The target was an HTH LytTR-type domain-containing protein from Paenibacillus alvei.

Target sequence: MKITVSIDPSGEEGLIMISVKNVLYLEYEKSVNRVLVHTRYHHYFLPGPTKFWVTGLNNSGFFLRFVDRTNAVNLQNILRIDKTRKSITFKGSTKTCVISRRMLNQIVDEFMKIK

Starting binder sequence: MSPEELRQAKKRAKYLVRAALAAADDYLDPAIAQAAKEILELGDRISAATDRELREILTEVRRILLELIRRFGGDPKLVSRLSSVVRGIEEILS

Predicted starting complex, target first:
Amino acid sequence: MKITVSIDPSGEEGLIMISVKNVLYLEYEKSVNRVLVHTRYHHYFLPGPTKFWVTGLNNSGFFLRFVDRTNAVNLQNILRIDKTRKSITFKGSTKTCVISRRMLNQIVDEFMKIK
Amino acid sequence: MSPEELRQAKKRAKYLVRAALAAADDYLDPAIAQAAKEILELGDRISAATDRELREILTEVRRILLELIRRFGGDPKLVSRLSSVVRGIEEILS
Repeated sequence: MKITVSIDPSGEEGLIMISVKNVLYLEYEKSVNRVLVHTRYHHYFLPGPTKFWVTGLNNSGFFLRFVDRTNAVNLQNILRIDKTRKSITFKGSTKTCVISRRMLNQIVDEFMKIK
Repeated sequence: MSPEELRQAKKRAKYLVRAALAAADDYLDPAIAQAAKEILELGDRISAATDRELREILTEVRRILLELIRRFGGDPKLVSRLSSVVRGIEEILS
């Protein structure tokens, strides 16, 4: 499945299609009021809210889970979860995603189910 | 080129860089990862580039992409996507 994302927050530099399987995590960026779509080698932009995309992609066969109130991880791209640092690392990337204390146990449990 | 033509060339160049990075995202290979890092760094210089600097940036991006095409010639999807980007770059440089 592919989605259309913008190269810049306003869309003035254009739109591109990316494969959803390559999404590492979604990050709400308050400064531009956009959802950042993180991939291994870059990031792109979507209009919010983050919940719209998490719901829609999960109903399309993906496994996105909120790590806090506004950010979500793609479980299928997790390499490792560090329970002490409450952080996630991803296959083929140096990017990390922080998990809230409240969500940590749930994310670990769900990751172990699909591993 | 005129200031307007340079501005449009930069928009096209930024798009082409992002298209190459999107193609690279399908792969975990270390050579593709290194190429993606280099292409991203070059792409970040486009906005502030002069006409000459833009040509130098795009020439180097083209070189990197052609080496990937040569190295990964057995992967027709990758070759097709990168070749499309190379052709777009060549149109700007022509």

Nothing was measured in a lab: all structures and outcomes were computed predictions.

## Variant 1: D26I

The starting design served as the first incumbent, the best design so far. In its helix 1, Asp26 made a hydrogen bond to the target's Asn22. With D26I introduced, the predicted verdict for binding was a large impairment. Isoleucine only grazed the target's Asn22 and Arg40. A hydrocarbon side chain cannot hydrogen bond, which probably explained the loss at this polar site.

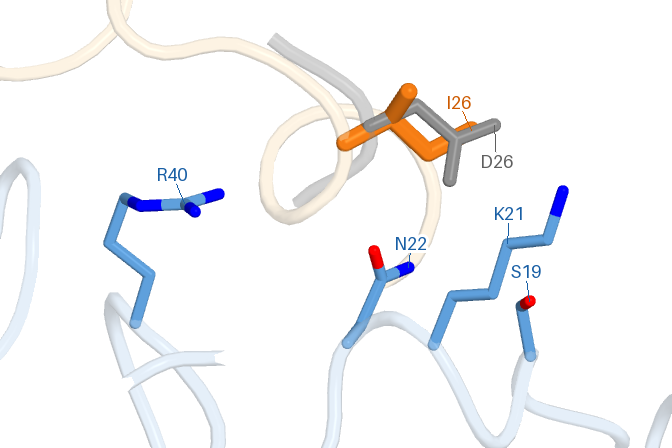
D26I, with the old side chain in gray, the new one in orange and the target's Ser19, Lys21, Asn22 and Arg40 in blue. Here and below, any dashes link polar atoms that lie close in one sampled model; the text goes by what most predictions agree on, which may be fewer bonds.

## Variant 2: L28A

Leu28, in the binder loop after helix 1, rested against the target's Arg40. By the model's reckoning, the L28A variant was a stronger binder than the incumbent, and it took that role. Alanine made only light contact with the target's Arg40, Tyr41 and Gly92. The contacts did not explain the gain, though a smaller side chain may have let the loop settle more easily.

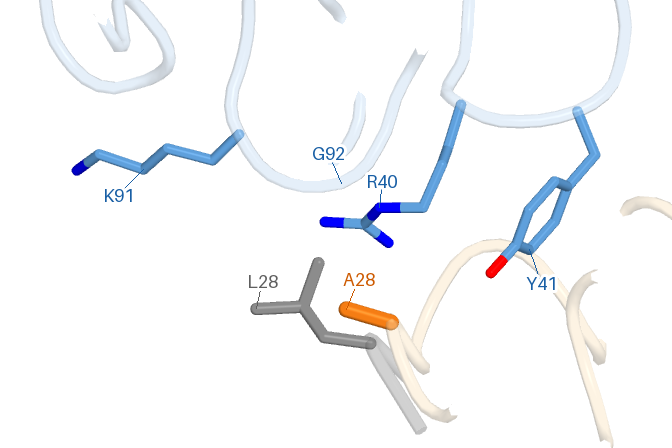
L28A beside the target's Arg40, Tyr41, Lys91 and Gly92.

## Variant 3: K11V

Lys11, in binder helix 1, brushed the target's Glu12. The K11V mutant was expected to bind about as well as the incumbent and was not kept. Valine brushed the target's Glu13 instead. Lysine can pair with glutamate, but this one apparently contributed too little for its charge to be missed.

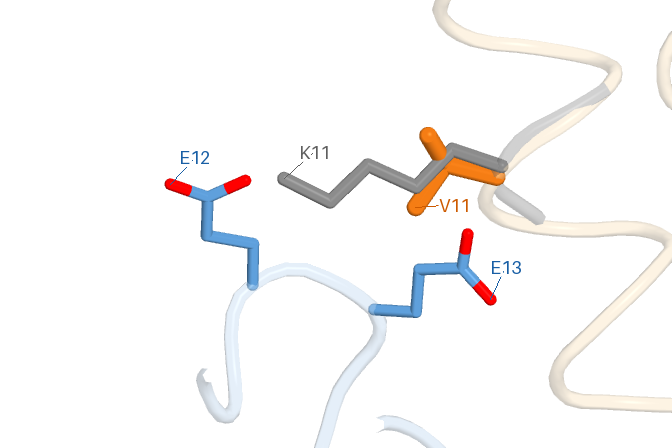
K11V near the target's Glu12 and Glu13.

## Variant 4: A24F

Ala24, in binder helix 1, lay against the target's Tyr41. Introducing A24F left predicted binding about the same, and the incumbent stayed. Phenylalanine also met Tyr41, and the binder's Ile32 gained contact with that ring. There was evidently room for a large side chain, but the extra packing brought no clear benefit.

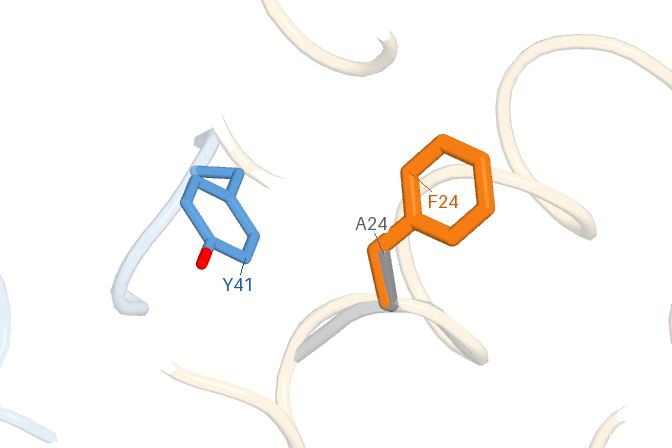
A24F next to the target's Tyr41.

## Variant 5: L40Q

Leu40, in binder helix 2, leaned on the target's His42. The model judged the L40Q variant a weaker binder than the incumbent, so it was dropped. Glutamine kept the contact and added a hydrogen bond to His42. A polar group must shed water to enter an interface, and the new bond may not have repaid that cost or replaced leucine's nonpolar packing.

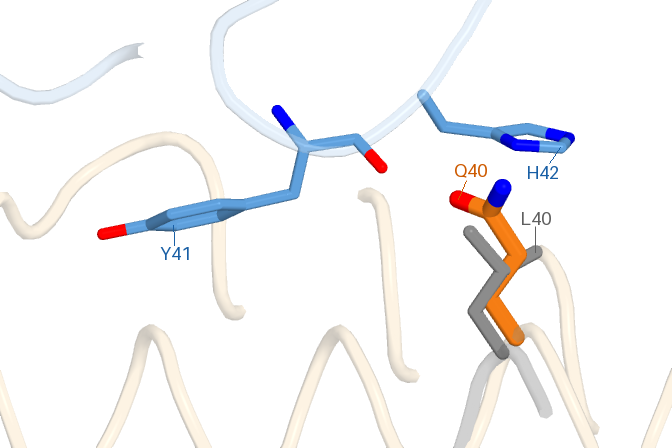
L40Q with the target's Tyr41 and His42.

## Variant 6: L21Q

Leu21 reached the same target residue, His42, from binder helix 1. The L21Q mutant was predicted to bind less avidly than the incumbent and was set aside. Glutamine still lay against the histidine but made no hydrogen bond to it. Together with L40Q, this suggested that His42 was better served by nonpolar neighbours at these positions.

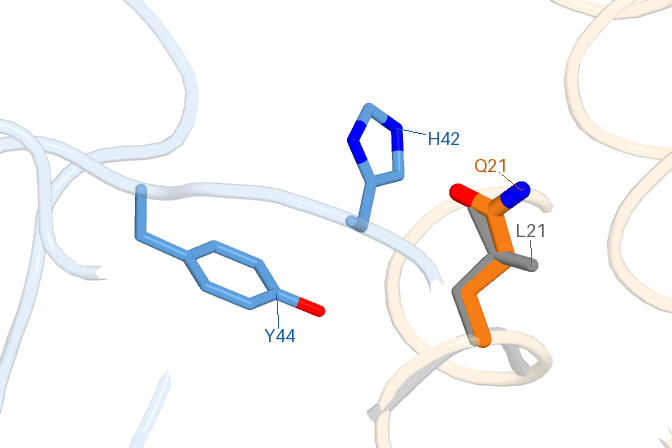
L21Q with the target's His42 and Tyr44.

## Variant 7: A19S

Ala19, in binder helix 1, had a glancing contact with the target's Ile16. For A19S, the computed verdict was essentially no change, and the edit was not retained. Serine met Ile16 just as lightly. The contact was probably too marginal for an added hydroxyl to matter.

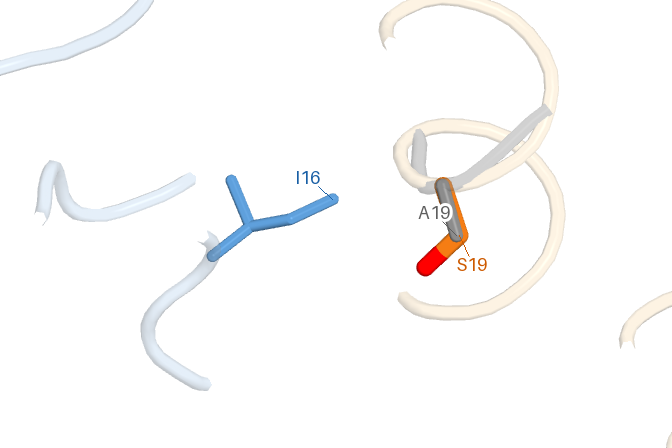
A19S near the target's Ile16.

## Variant 8: D29H

Asp29, in the binder loop after helix 1, scarcely reached the target's Tyr41. As modelled, the D29H variant was about as good a binder as the incumbent, which remained in place. Histidine stayed equally peripheral, while the binder's Ala28 settled against the target's Arg40. The negative charge at position 29 seemed dispensable.

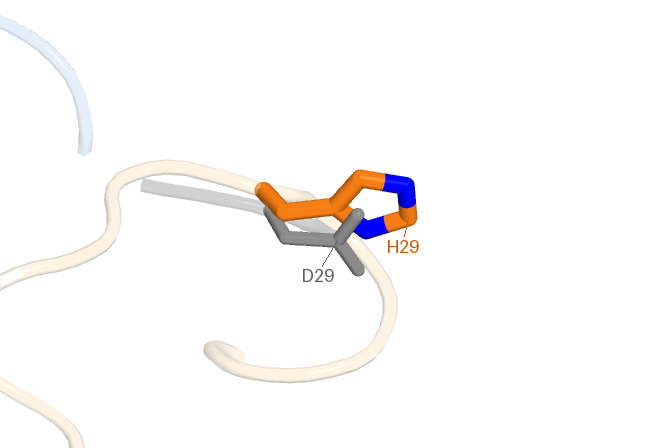
D29H, with no target residue close enough to be drawn.

## Variant 9: Y15F

Tyr15, in binder helix 1, sat against the target's Ile7. The Y15F mutant was expected to bind much as the incumbent did and was not adopted. Phenylalanine preserved the contact with Ile7. Since the edit removed only the hydroxyl, that group appeared to add little.

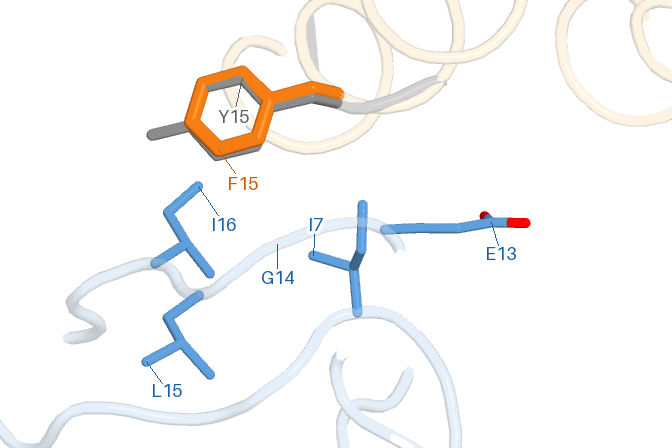
Y15F among the target's Ile7, Glu13, Gly14, Leu15 and Ile16.

## Variant 10: Y15N

The binder's Tyr15, still resting on the target's Ile7, was next changed to asparagine. With Y15N in place, predicted binding was greatly impaired, and the variant was discarded. Asparagine only skimmed the target's Ile7 and Glu13. Read alongside Y15F, the result pointed to the ring as the useful part: it offered the isoleucine a broad nonpolar face that a short amide could not.

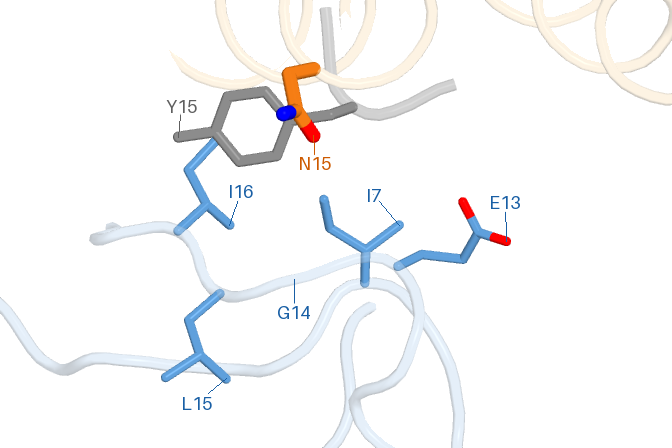
Y15N among the target's Ile7, Glu13, Gly14, Leu15 and Ile16.

## Variant 11: D25N

Asp25, in binder helix 1, nestled against the target's Asn22 and Thr39. Its side chain hydrogen bonded to Thr39 and to the backbone of the target's Arg40 and Tyr41, and its own backbone bonded to Arg40. By the model's estimate, the D25N variant was a weaker binder, so the incumbent stood.

Asparagine lost the bond to the Arg40 backbone but kept the other contacts. Aspartate accepts hydrogen bonds through both carboxylate oxygens, which suits a loop presenting backbone NH groups. Replacing one oxygen with a donor, and removing the charge, probably spoiled that match.

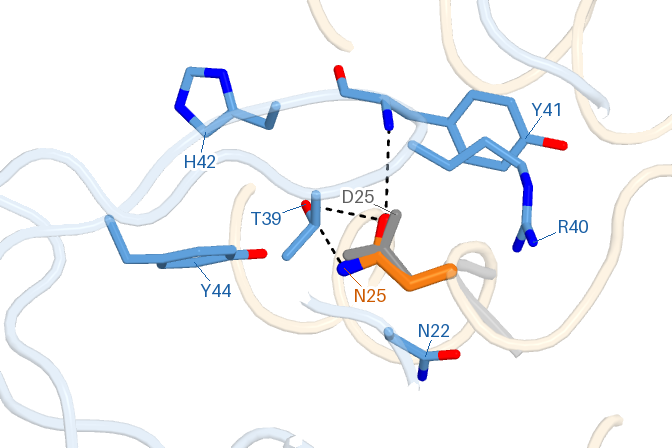
D25N with the target's Asn22, Thr39, Arg40, Tyr41, His42 and Tyr44.

## Variant 12: A22V

Ala22, in binder helix 1, fell just short of firm contact with the target's Ile16, Ile18 and Tyr44. The A22V mutant was predicted to bind more avidly than the incumbent and replaced it, carrying L28A along. Valine fitted snugly against those same strand residues. Its added methyl groups probably filled space over a hydrophobic patch that alanine had left loosely covered.

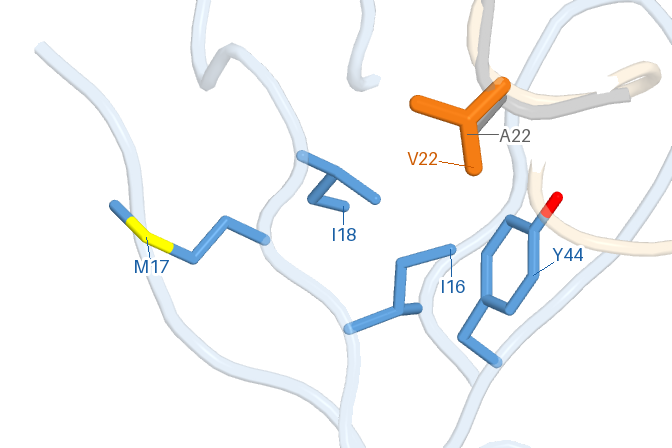
A22V facing the target's Ile16, Met17, Ile18 and Tyr44.

## Variant 13: A36R

Ala36, in binder helix 2, lay against the target's Tyr41. When A36R was introduced, the predicted verdict was a severe impairment, and the edit was rejected. The model could not place this binder on the target reliably, so there were no new contacts to interpret. A long, charged side chain may simply not have fitted where a methyl group had met the ring.

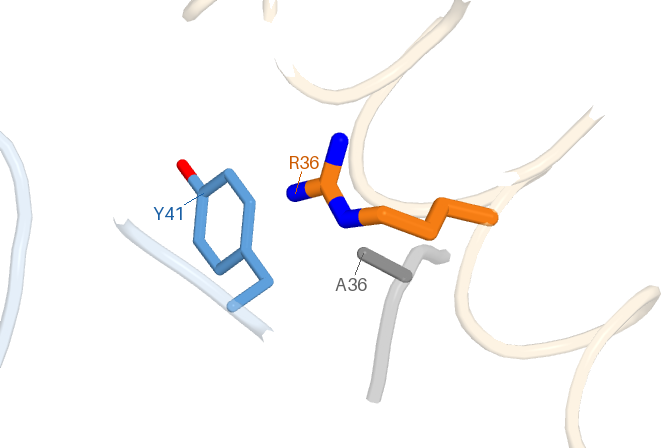
A36R with the target's Tyr41.

## Variant 14: D25N with Val22 present

D25N was tried again, now on the incumbent containing Val22, where the binder's Asp25 still bonded to the target's loop from Thr39 to Tyr41. The model rated this variant a far weaker binder, and it was dropped.

This time asparagine lost the bonds to the backbone of both Arg40 and Tyr41, while keeping its other contacts. Elsewhere, the binder's Tyr15 gained a hydrogen bond to the backbone of the target's Leu15, which evidently did not compensate. The fuller loss of bonds to the loop may have accounted for the larger penalty.

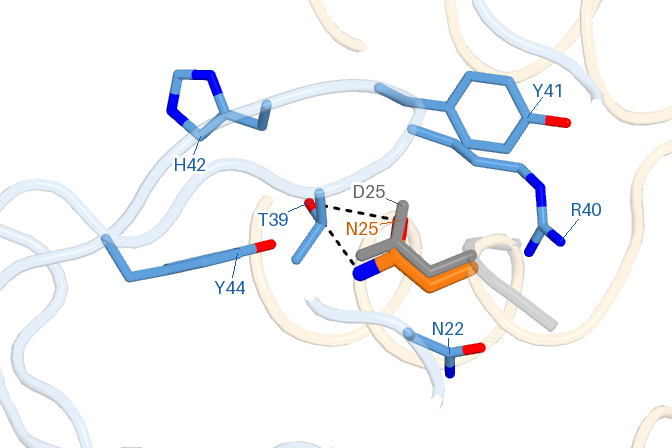
D25N in the Val22 design, with the target's Asn22, Thr39, Arg40, Tyr41, His42 and Tyr44.

## Variant 15: A24F with Val22 present

A24F was also repeated on this incumbent, whose Ala24 still touched the target's Tyr41. The mutant was expected to bind about as well as the incumbent and was not kept. As before, the binder's Phe24 and Ile32 both met Tyr41. Extra bulk here thus appeared tolerated but unrewarded in either background.

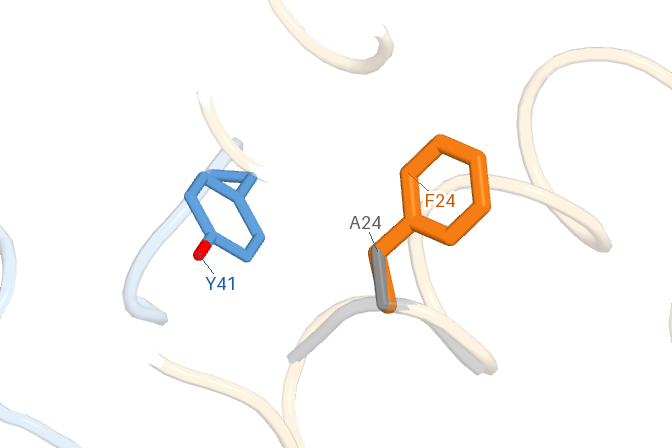
A24F in the Val22 design, next to the target's Tyr41.

## Variant 16: G88Q

Gly88, in binder helix 4, had no lasting contact with the target. With G88Q, computed binding was essentially unchanged, and the incumbent stayed. Glutamine found no consistent partner either, presumably because the position lay outside the interface.

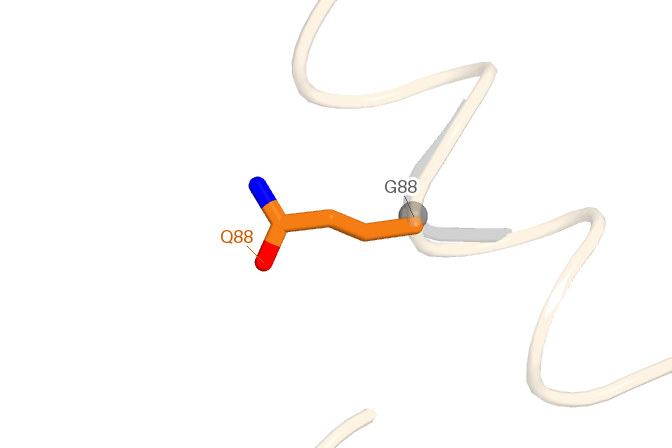
G88Q, with no target residue near enough to be shown.

## The final design and what the target wanted

The best design carried L28A and A22V. It was predicted to bind far better than the starting design, with a confidently modelled interface.

Final binder sequence: MSPEELRQAKKRAKYLVRAALVAADDYADPAIAQAAKEILELGDRISAATDRELREILTEVRRILLELIRRFGGDPKLVSRLSSVVRGIEEILS

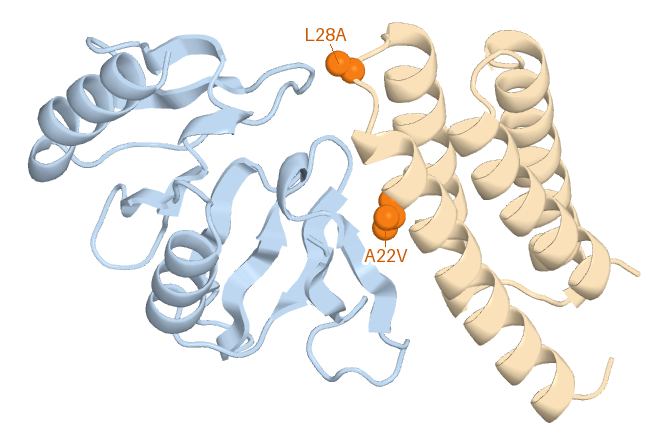
The whole final complex, with the target in pale blue, the binder in pale orange and the side chains changed by A22V and L28A as orange spheres.

The predictions favored nonpolar cover for the target's hydrophobic residues: valine rather than alanine at binder position 22, against Ile16, Ile18 and Tyr44, and an aromatic ring at position 15, against Ile7. They also favored leucine over glutamine at binder positions 21 and 40, beside the target's His42.

At the polar part of the site, the predictions favored aspartate at binder position 25, for the target's loop from Thr39 to Tyr41, and at position 26, for the target's Asn22. Alanine was preferred to leucine at binder position 28 and to arginine at position 36. The binder's Lys14 formed a salt bridge with the target's Glu13, its Arg18 hydrogen bonded to His42, and its Tyr27 backbone and Ala33 engaged Tyr41, but none of these was varied.

The edits tried at binder positions 11, 19, 24, 29 and 88 made little predicted difference. The changes to avoid, by these predictions, were amides in place of the nonpolar contacts at 15, 21 and 40, loss of either carboxylate at 25 or 26, and a long, charged side chain at 36.